# Tuning a minibinder against a Stage 0 sporulation protein A homolog

The surface this binder covered lay along a methionine-rich helix of the Stage 0 sporulation protein A homolog and spread onto the loops beside it. The binder, a 74-residue minibinder, rested its first and third helices across that patch.

Target sequence: MSIRILIVDDATFMRMMIKNIVTKLGYEVVGEAENGKQAAELYSELKPDLVTMDITMPEMDGIEGVKAIKRIDPNAKIVMCSAMGQQSMVMEAIQSGAMDFIVKPFKQDRIAQAIERVMNR

Starting binder: SSKAEEEIVAILIDFLQDKVENKTEDVDEAEKLLKKLYRDHSEISDKLFEEALAYVKFVDPIMRKAQEEAALNQ

Modelled complex:
Amino acid sequence: MSIRILIVDDATFMRMMIKNIVTKLGYEVVGEAENGKQAAELYSELKPDLVTMDITMPEMDGIEGVKAIKRIDPNAKIVMCSAMGQQSMVMEAIQSGAMDFIVKPFKQDRIAQAIERVMNR
Amino acid sequence: SSKAEEEIVAILIDFLQDKVENKTEDVDEAEKLLKKLYRDHSEISDKLFEEALAYVKFVDPIMRKAQEEAALNQ
């Protein structure tokens, strides 16, 4: 069975980028969210195997999204998406329960490695 | 976004990923391709165009710097 992924990013183009990459890797995108609140709601509904979570989003950012999902499922597998220069926010997300991160610009091998590491924990 | 918009934008995404994956040097082609797609296809919304343009402009200086560093380390 394919790994089922929830993609969280407020930018439609960025969600299209991630979807294109993970679909080529053989994974399934089961949902898309635009902020941390939608992410938590969809997590409960869809029960994905993995979440990719952008850090900077309006309304509820990715760090708060990690916390919200972890309250729903302490075993949730979450990979942060980061721009360069967001090291402190990435560390805060990891401390809140995210398991790994990928850095923009996205590279298929780096995304594959991050997903594989997280799914093998 | 519409299915037609997604299919057209996938052309740009595949092009960008090829440049990122293979470290091909002409990142200016990505911006030209995006502008051409936007001009030629009414299915691409203004919002999606601006998001895509922001990403292309973000990637360009990163790739240029990486190429410069690789050249110095010959």
């Amino acid at each position: 069975m394919s790994i089922r992924i929830l993609i969280v990013d407020d930018a439609t183009f960025m969600r299209m980028m991630i979807k294109n990459i993970v679909t080529k890797l053989g994974y399934e995108v089961v949902g898309e969210a635009e902020n941390g609140k939608q992410a938590a709601e969809l997590y409960s509904e869809l029960k994905p195997d993995l979440v990719t979570m952008d850090i900077t989003m309006p309304e509820m950012d990715g760090i708060e999204g990690v916390k919200a999902i972890k309250r729903i499922d302490p075993n949730a597998k979450i990979v942060m998406c980061s721009a360069m220069g967001q090291q402190s926010m990435v560390m805060e997300a990891i401390q809140s329960g995210a398991m790994d991160f990928i850095v923009k610009p996205f590279k298929q091998d780096r995304i594959a490695q991050a997903i594989e590491r997280v799914m093998n924990r | 976004s519409s299915k037609a918009e997604e299919e057209i934008v996938a052309i740009l995404i595949d092009f960008l990923q090829d440049k990122v994956e293979n470290k091909t040097e002409d990142v200016d082609e990505a911006e030209k391709l995006l502008k051409k797609l936007y001009r030629d296809h009414s299915e691409i919304s203004d919002k999606l165009f601006e998001e895509a343009l922001a990403y292309v402009k973000f990637v360009d200086p990163i790739m240029r710097k990486a190429q410069e560093e690789a050249a110095l380390n010959q």

All structures and changes in binding described here were computed, not measured. Each design made one substitution in the incumbent, the best design up to that point, and was compared with it.

## 1. E51M

Glu51, in the binder's third helix, lay against target Ala11 and Thr12 and hydrogen-bonded to the backbone of Thr12 and Phe13. Replacing it with methionine was predicted to impair binding severely, and the starting design remained the incumbent.

No reliable bound arrangement emerged. A carboxylate suits the exposed backbone NH groups at the start of a helix, so methionine probably removed a polar anchor that its hydrophobic side chain could not replace.

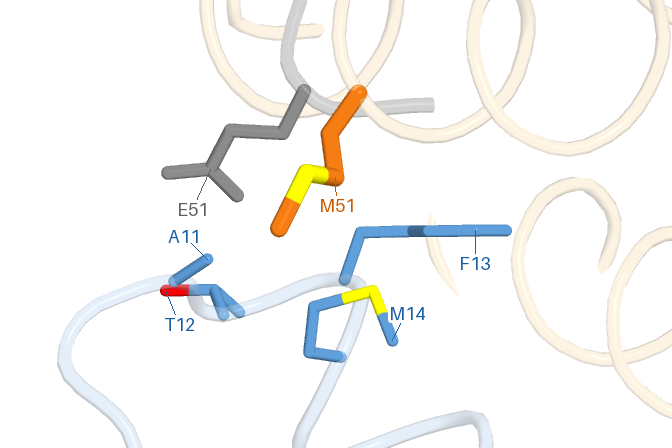
E51M overlaid on the incumbent's pose, with the old side chain in gray, the new one in orange and target Ala11, Thr12, Phe13 and Met14 in blue. Only one of the repeated predictions is pictured each time, with dashes for its possible hydrogen bonds; only those that persist from model to model count as bonds in the text.

## 2. L12A

Leu12, in the binder's first helix, leaned on the ring of target Phe13. Trimming it to alanine was predicted to be highly damaging, so leucine stayed.

The variant could not be placed on the target with confidence. Alanine's methyl group was likely too short to reach the ring, leaving a gap in the hydrophobic packing around it.

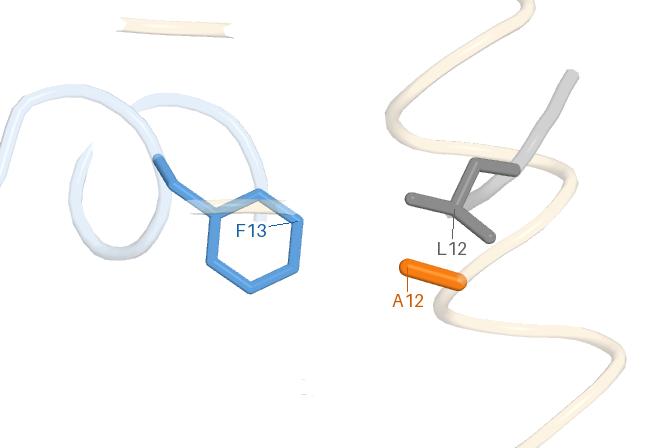
L12A beside target Phe13.

## 3. D14T

Binder Asp14 formed a salt bridge from the first helix to target Lys24. With threonine in its place, predicted binding was greatly impaired, and the substitution was dropped.

There was no dependable model of the new contacts. Threonine has no charge to offer a lysine, and its branched side chain is not ideal in a helix. The missing charge pair seemed the more direct explanation.

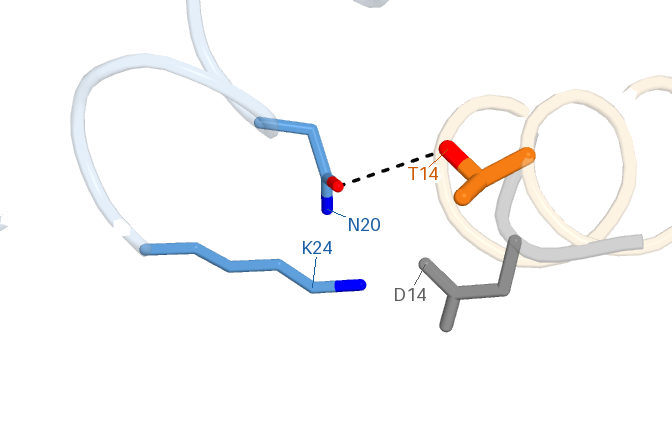
D14T with target Asn20 and Lys24.

## 4. S1E

Ser1, at the binder's N-terminus, only grazed target Thr12 and Met16. Glutamate there was predicted to impair binding, and serine was retained.

Glu1 made no lasting contact with the target, while farther along the binder Glu21 stopped packing against target Gln108. These small changes did not clearly explain the result.

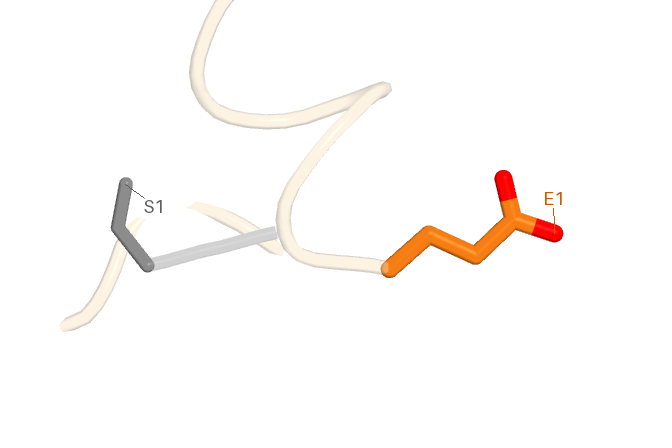
S1E, with the earlier binder overlaid on the new pose and no target residue near enough to draw.

## 5. L12K

This design exchanged binder Leu12, the neighbor of target Phe13, for lysine. The change was predicted to be very damaging and was not carried forward.

No convincing complex was obtained. Lysine has the length that alanine lacked, but it brings a charge that is costly to shield from water. Together, the two variants suggested that this position needed both bulk and a nonpolar character.

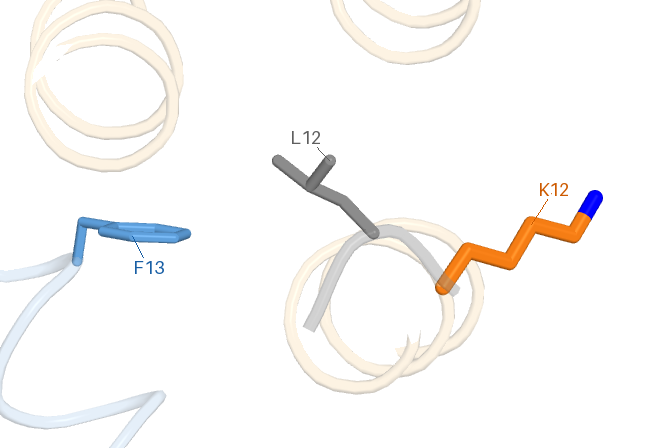
L12K overlaid on the incumbent's pose, next to target Phe13.

## 6. V20N

Val20, late in the binder's first helix, rested against target Lys107. Asparagine was predicted to impair binding sharply, leaving the incumbent unchanged.

The variant's position on the target was uncertain. Asparagine is close to valine in size, but its polar amide was probably a poor partner for the hydrocarbon stretch of the lysine. It may also have weakened the helix.

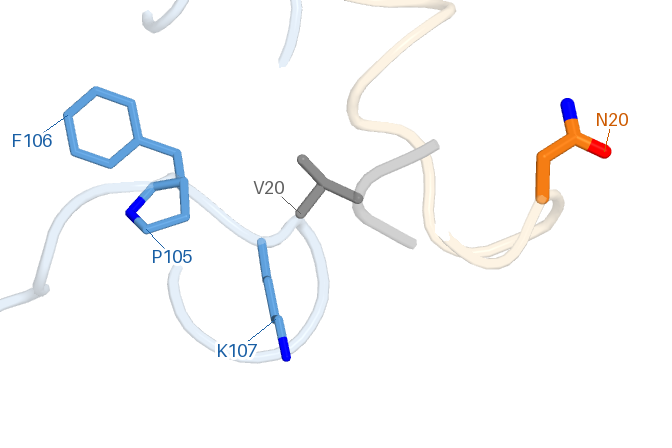
V20N overlaid on the incumbent's pose, with target Pro105, Phe106 and Lys107.

## 7. F58Y

Phe58, in the binder's third helix, sat against Lys104 and Pro105 in a target loop. Adding a hydroxyl to make tyrosine was predicted to improve binding greatly, and this design became the incumbent.

Tyr58 packed against target Ala83 and Lys104 and hydrogen-bonded to the backbone of Met84 and Lys104, linking neighboring loops. Loops often leave backbone groups free for a partner, and satisfying them was the likely source of the gain. Elsewhere, binder Leu16 met target Met17, binder Glu21 lost its packing with target Lys107 and Gln108, and binder Tyr55 lost its hydrogen bond to the backbone of target Phe106.

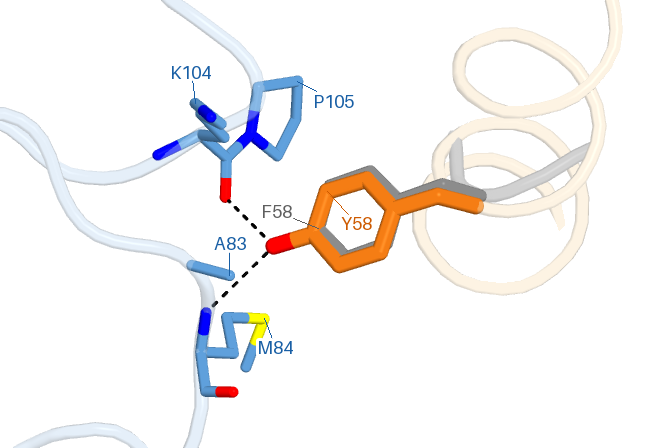
F58Y among target Ala83, Met84, Lys104 and Pro105.

## 8. I13W

Binder Ile13 nestled against the target helix, touching Phe13, Met16, Met17 and Asn20. Tryptophan in this spot was predicted to be severely damaging, so the F58Y design stood.

The modelling gave no trustworthy placement. With isoleucine already closely surrounded, the large, rigid indole probably could not fit without pushing the helices apart.

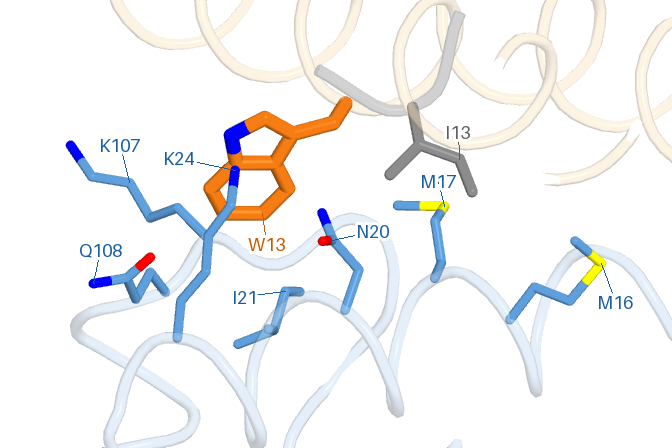
I13W with nearby target residues, including Met16, Met17, Asn20 and Ile21.

## 9. Y58V

Valine replaced binder Tyr58, which had engaged target Ala83, Met84 and Lys104. This was predicted to impair binding heavily, and tyrosine was kept.

Val58 merely brushed target Pro105. Binder Tyr55 regained its bond to the backbone of target Phe106, and binder Leu16 parted from target Met17. Valine apparently lacked both the reach and the polar tip needed to span the loops.

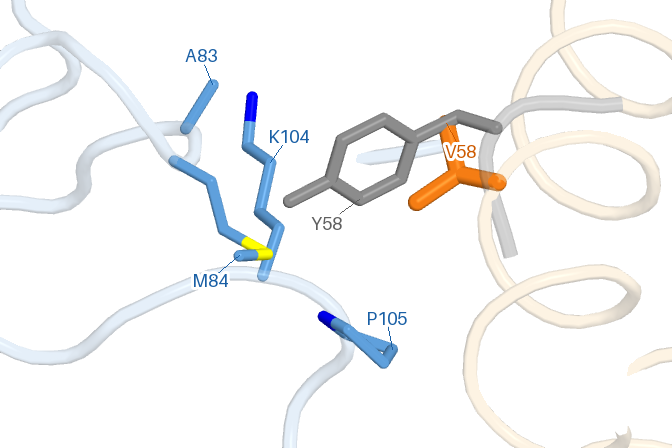
Y58V with target Ala83, Met84, Lys104 and Pro105.

## 10. L48V

Leu48, in the binder's third helix, contacted target Thr12, Phe13 and Met16. Shortening it to valine was predicted to be advantageous, making F58Y+L48V the incumbent.

Val48 kept the same partners. Binder Lys47 gained a hydrogen bond to target Thr12, and binder Tyr55 recovered its bond to the backbone of target Phe106. On the other hand, binder Leu16 lost target Met17, and binder Glu6 came near the like charge of target Glu32. The smaller side chain may have let the third helix settle more comfortably.

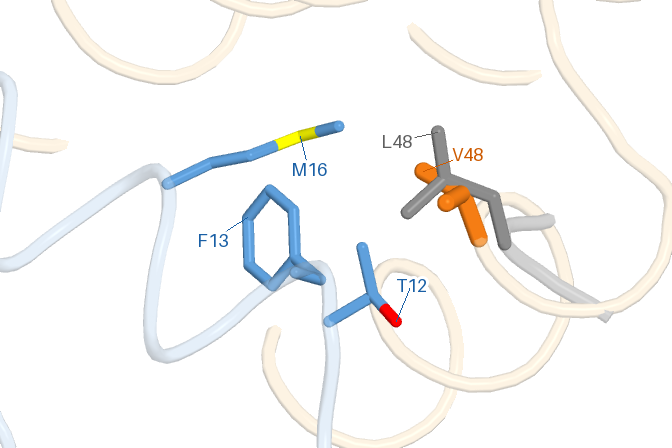
L48V against target Thr12, Phe13 and Met16.

## 11. Y58Q

Binder Tyr58, hydrogen-bonded to the backbone of target Met84 and Lys104, was changed to glutamine. The substitution was predicted to be damaging and was set aside.

Gln58 found no stable partner. Binder Val20 and Ile62 also lost contact with target Pro105, as did binder Val48 with target Phe13. An ability to hydrogen-bond seemed insufficient without a long, rigid ring to hold the polar group in place.

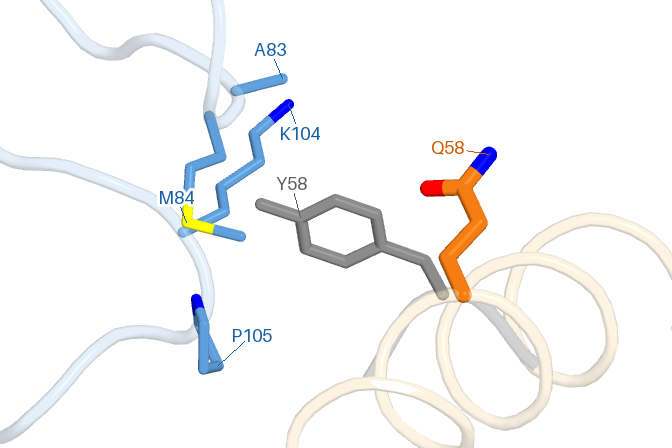
Y58Q near target Ala83, Met84, Lys104 and Pro105.

## 12. V48Y

Binder Val48, seated on target Thr12, Phe13 and Met16, was enlarged to tyrosine. Binding was predicted to be strongly impaired, so valine remained.

No well-defined complex came out. Valine had been favored over leucine, and tyrosine fared far worse than valine, a pattern consistent with limited room against the target helix.

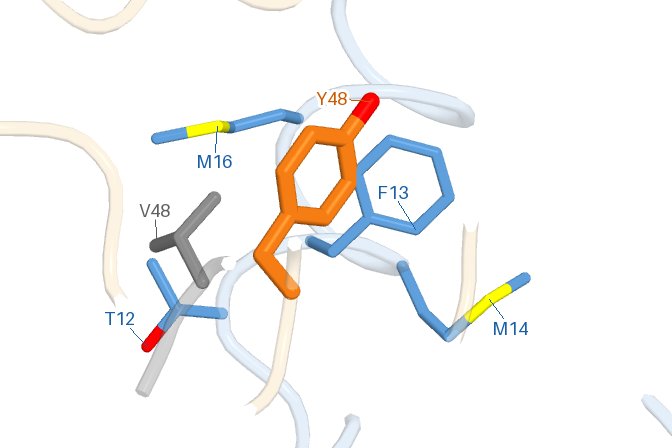
V48Y overlaid on the incumbent's pose, with target Thr12, Phe13, Met14 and Met16.

## 13. I13M

Methionine took the place of binder Ile13 among target Phe13, Met16, Met17 and Asn20. The exchange was predicted to be highly damaging, and the incumbent held.

Met13 of the binder touched the same residues, although binder Glu6 lost its salt bridge to target Lys19 and moved away from target Glu32. The local contacts did not explain so large a drop. Isoleucine's compact, branched shape may have fitted in a way that neither flexible methionine nor bulky tryptophan could.

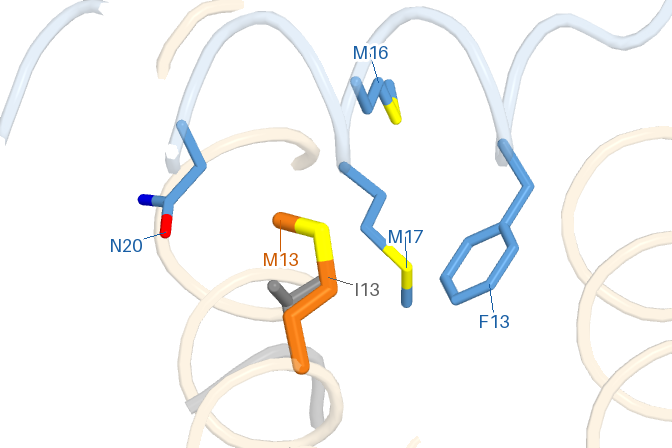
I13M among target Phe13, Met16, Met17 and Asn20.

## 14. K47N

Lys47, in the binder's third helix, donated a hydrogen bond to target Thr12. Asparagine was predicted to be tolerated, with binding about the same, and the incumbent kept its lysine.

Asn47 only skimmed Thr12, and binder Glu51 stopped packing against that same target residue. The lysine's hydrogen bond probably contributed little, as is common where water can compete for the partners.

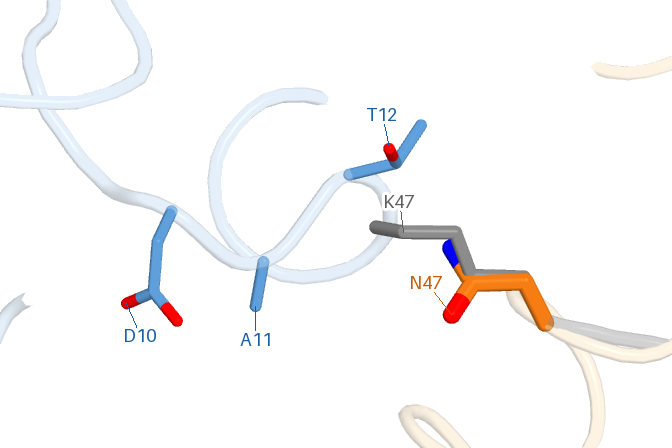
K47N beside target Asp10, Ala11 and Thr12.

## 15. V20M

By this stage, binder Val20 touched target Pro105 as well as Lys107. A change to methionine was predicted to leave binding essentially unchanged, and it was not adopted.

Met20 lay against target Pro105 and Phe106. Binder Glu21 lost its bond to the backbone of target Gln108, and binder Val48 lost target Phe13. Set beside the asparagine result, this suggested that hydrophobic character mattered more here than exact shape.

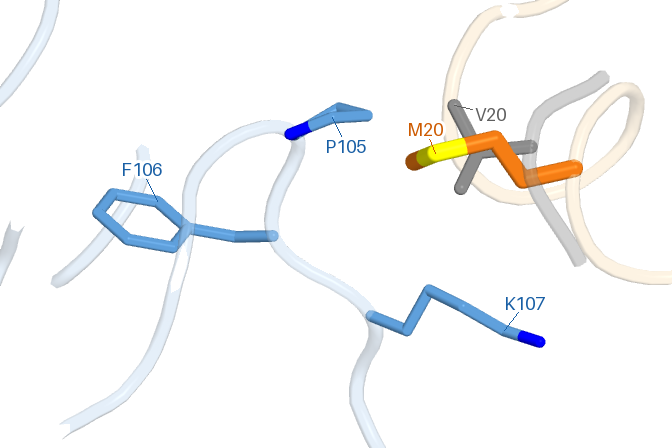
V20M alongside target Pro105, Phe106 and Lys107.

## 16. Y58D

Aspartate replaced binder Tyr58 between the target loops bearing Ala83 and Lys104. It was predicted to impair binding severely, and tyrosine again stayed.

Asp58 held no consistent contact, even with that lysine in the vicinity. Binder Val20 lost target Pro105, binder Ile62 lost target Met84, and binder Glu21 gave up its bond to target Gln108. Aspartate was probably too short to bridge the loops, and its charge may have been awkward beside nonpolar residues.

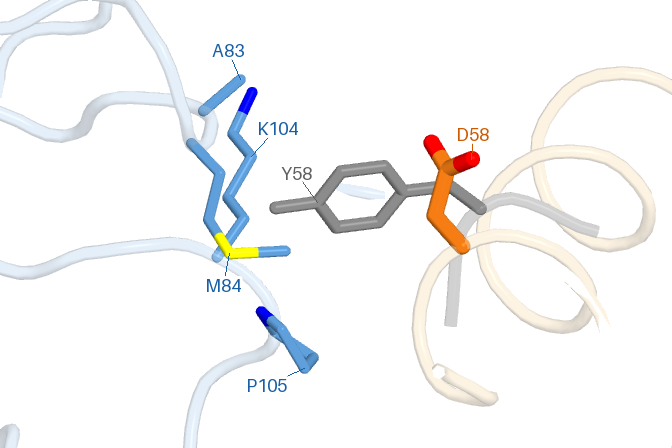
Y58D with target Ala83, Met84, Lys104 and Pro105.

## 17. E6R

Glu6, early in the binder's first helix, touched target Met16 and formed a salt bridge with Lys19, while lying near the target's negative Glu32. Reversing its charge with arginine was predicted to be very damaging, so glutamate was retained.

Arg6 made only glancing contact with Met16, and the salt bridge was gone, though binder Glu21 regained packing with target Gln108. Attraction to Lys19 had likely outweighed any repulsion from Glu32.

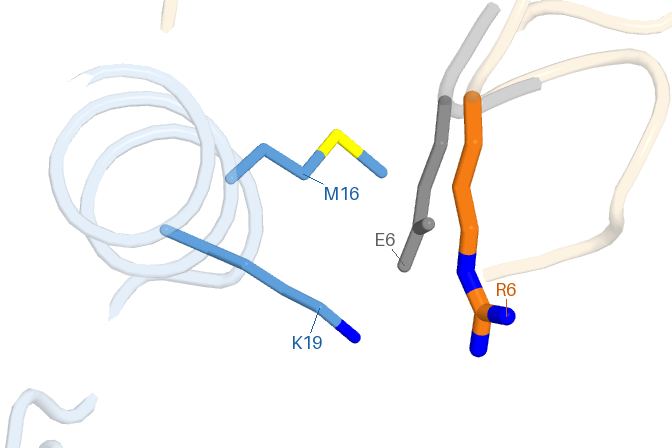
E6R near target Met16 and Lys19.

## 18. E25Y

Glu25 lay in the loop after the binder's first helix and had no persistent contact with the target. Tyrosine there was predicted to improve binding, and the design became the incumbent.

Tyr25 did not steadily engage the target either, and binder Tyr55 lost its hydrogen bond to the backbone of target Phe106. The contacts did not account for the gain. An effect on the loop's shape or the binder's net charge was possible.

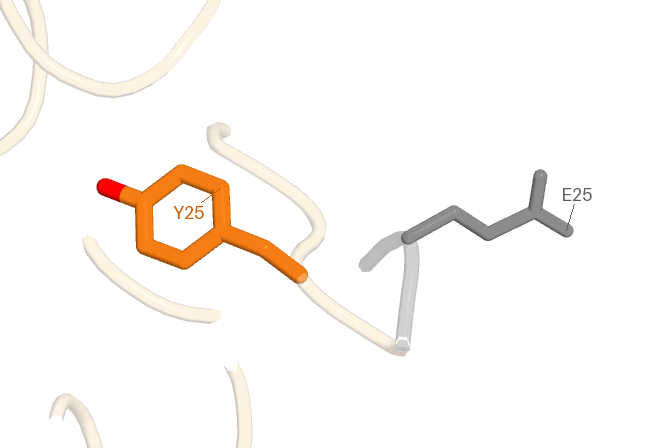
E25Y, with no target residue close enough to draw.

## The best design

The best design overall carried E25Y+L48V+F58Y and was predicted to bind far better than the start, with a confidently modelled interface.

Final binder: SSKAEEEIVAILIDFLQDKVENKTYDVDEAEKLLKKLYRDHSEISDKVFEEALAYVKYVDPIMRKAQEEAALNQ

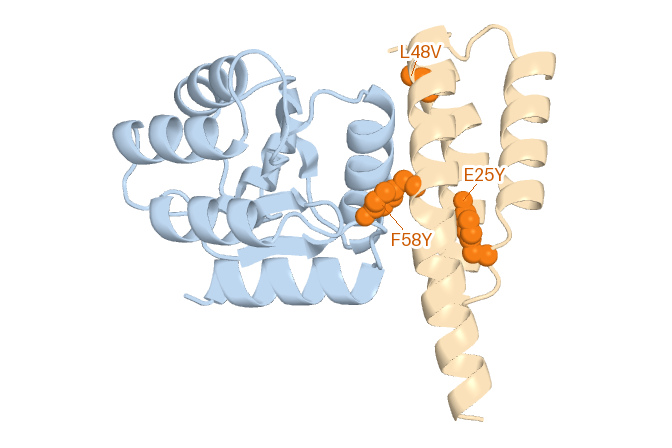
The final complex, with the target in pale blue, the binder in pale orange and the side chains changed by E25Y+L48V+F58Y as orange spheres.

## What this target wants from a binder

The predictions favored a closely fitted hydrophobic center around target Phe13, Met16 and Met17. On the binder, that meant leucine at position 12, isoleucine at 13 and the smaller valine at 48. Binder Val9, Ala52 and Tyr55 also lined this patch, though they were never varied.

At the target's loops, the preferred residue at binder position 58 was tyrosine, whose ring could deliver a hydroxyl to the backbone of target Met84 and Lys104. Binder position 20 accepted either valine or methionine near target Pro105. Around the rim, the models favored acidic binder residues: Glu51 at the start of the target helix, Asp14 opposite target Lys24 and Glu6 opposite target Lys19. Binder position 47 took lysine or asparagine about equally well, and tyrosine was preferred to glutamate at 25 for reasons that remained unclear.

The predictions argued against shrinking or charging binder position 12, crowding 13 or 48, putting a polar amide at 20, shortening 58 and removing the acidic anchors. Even methionine at 13, which kept the same neighbors, was strongly disfavored, so at the center of this interface shape appeared to matter alongside hydrophobicity.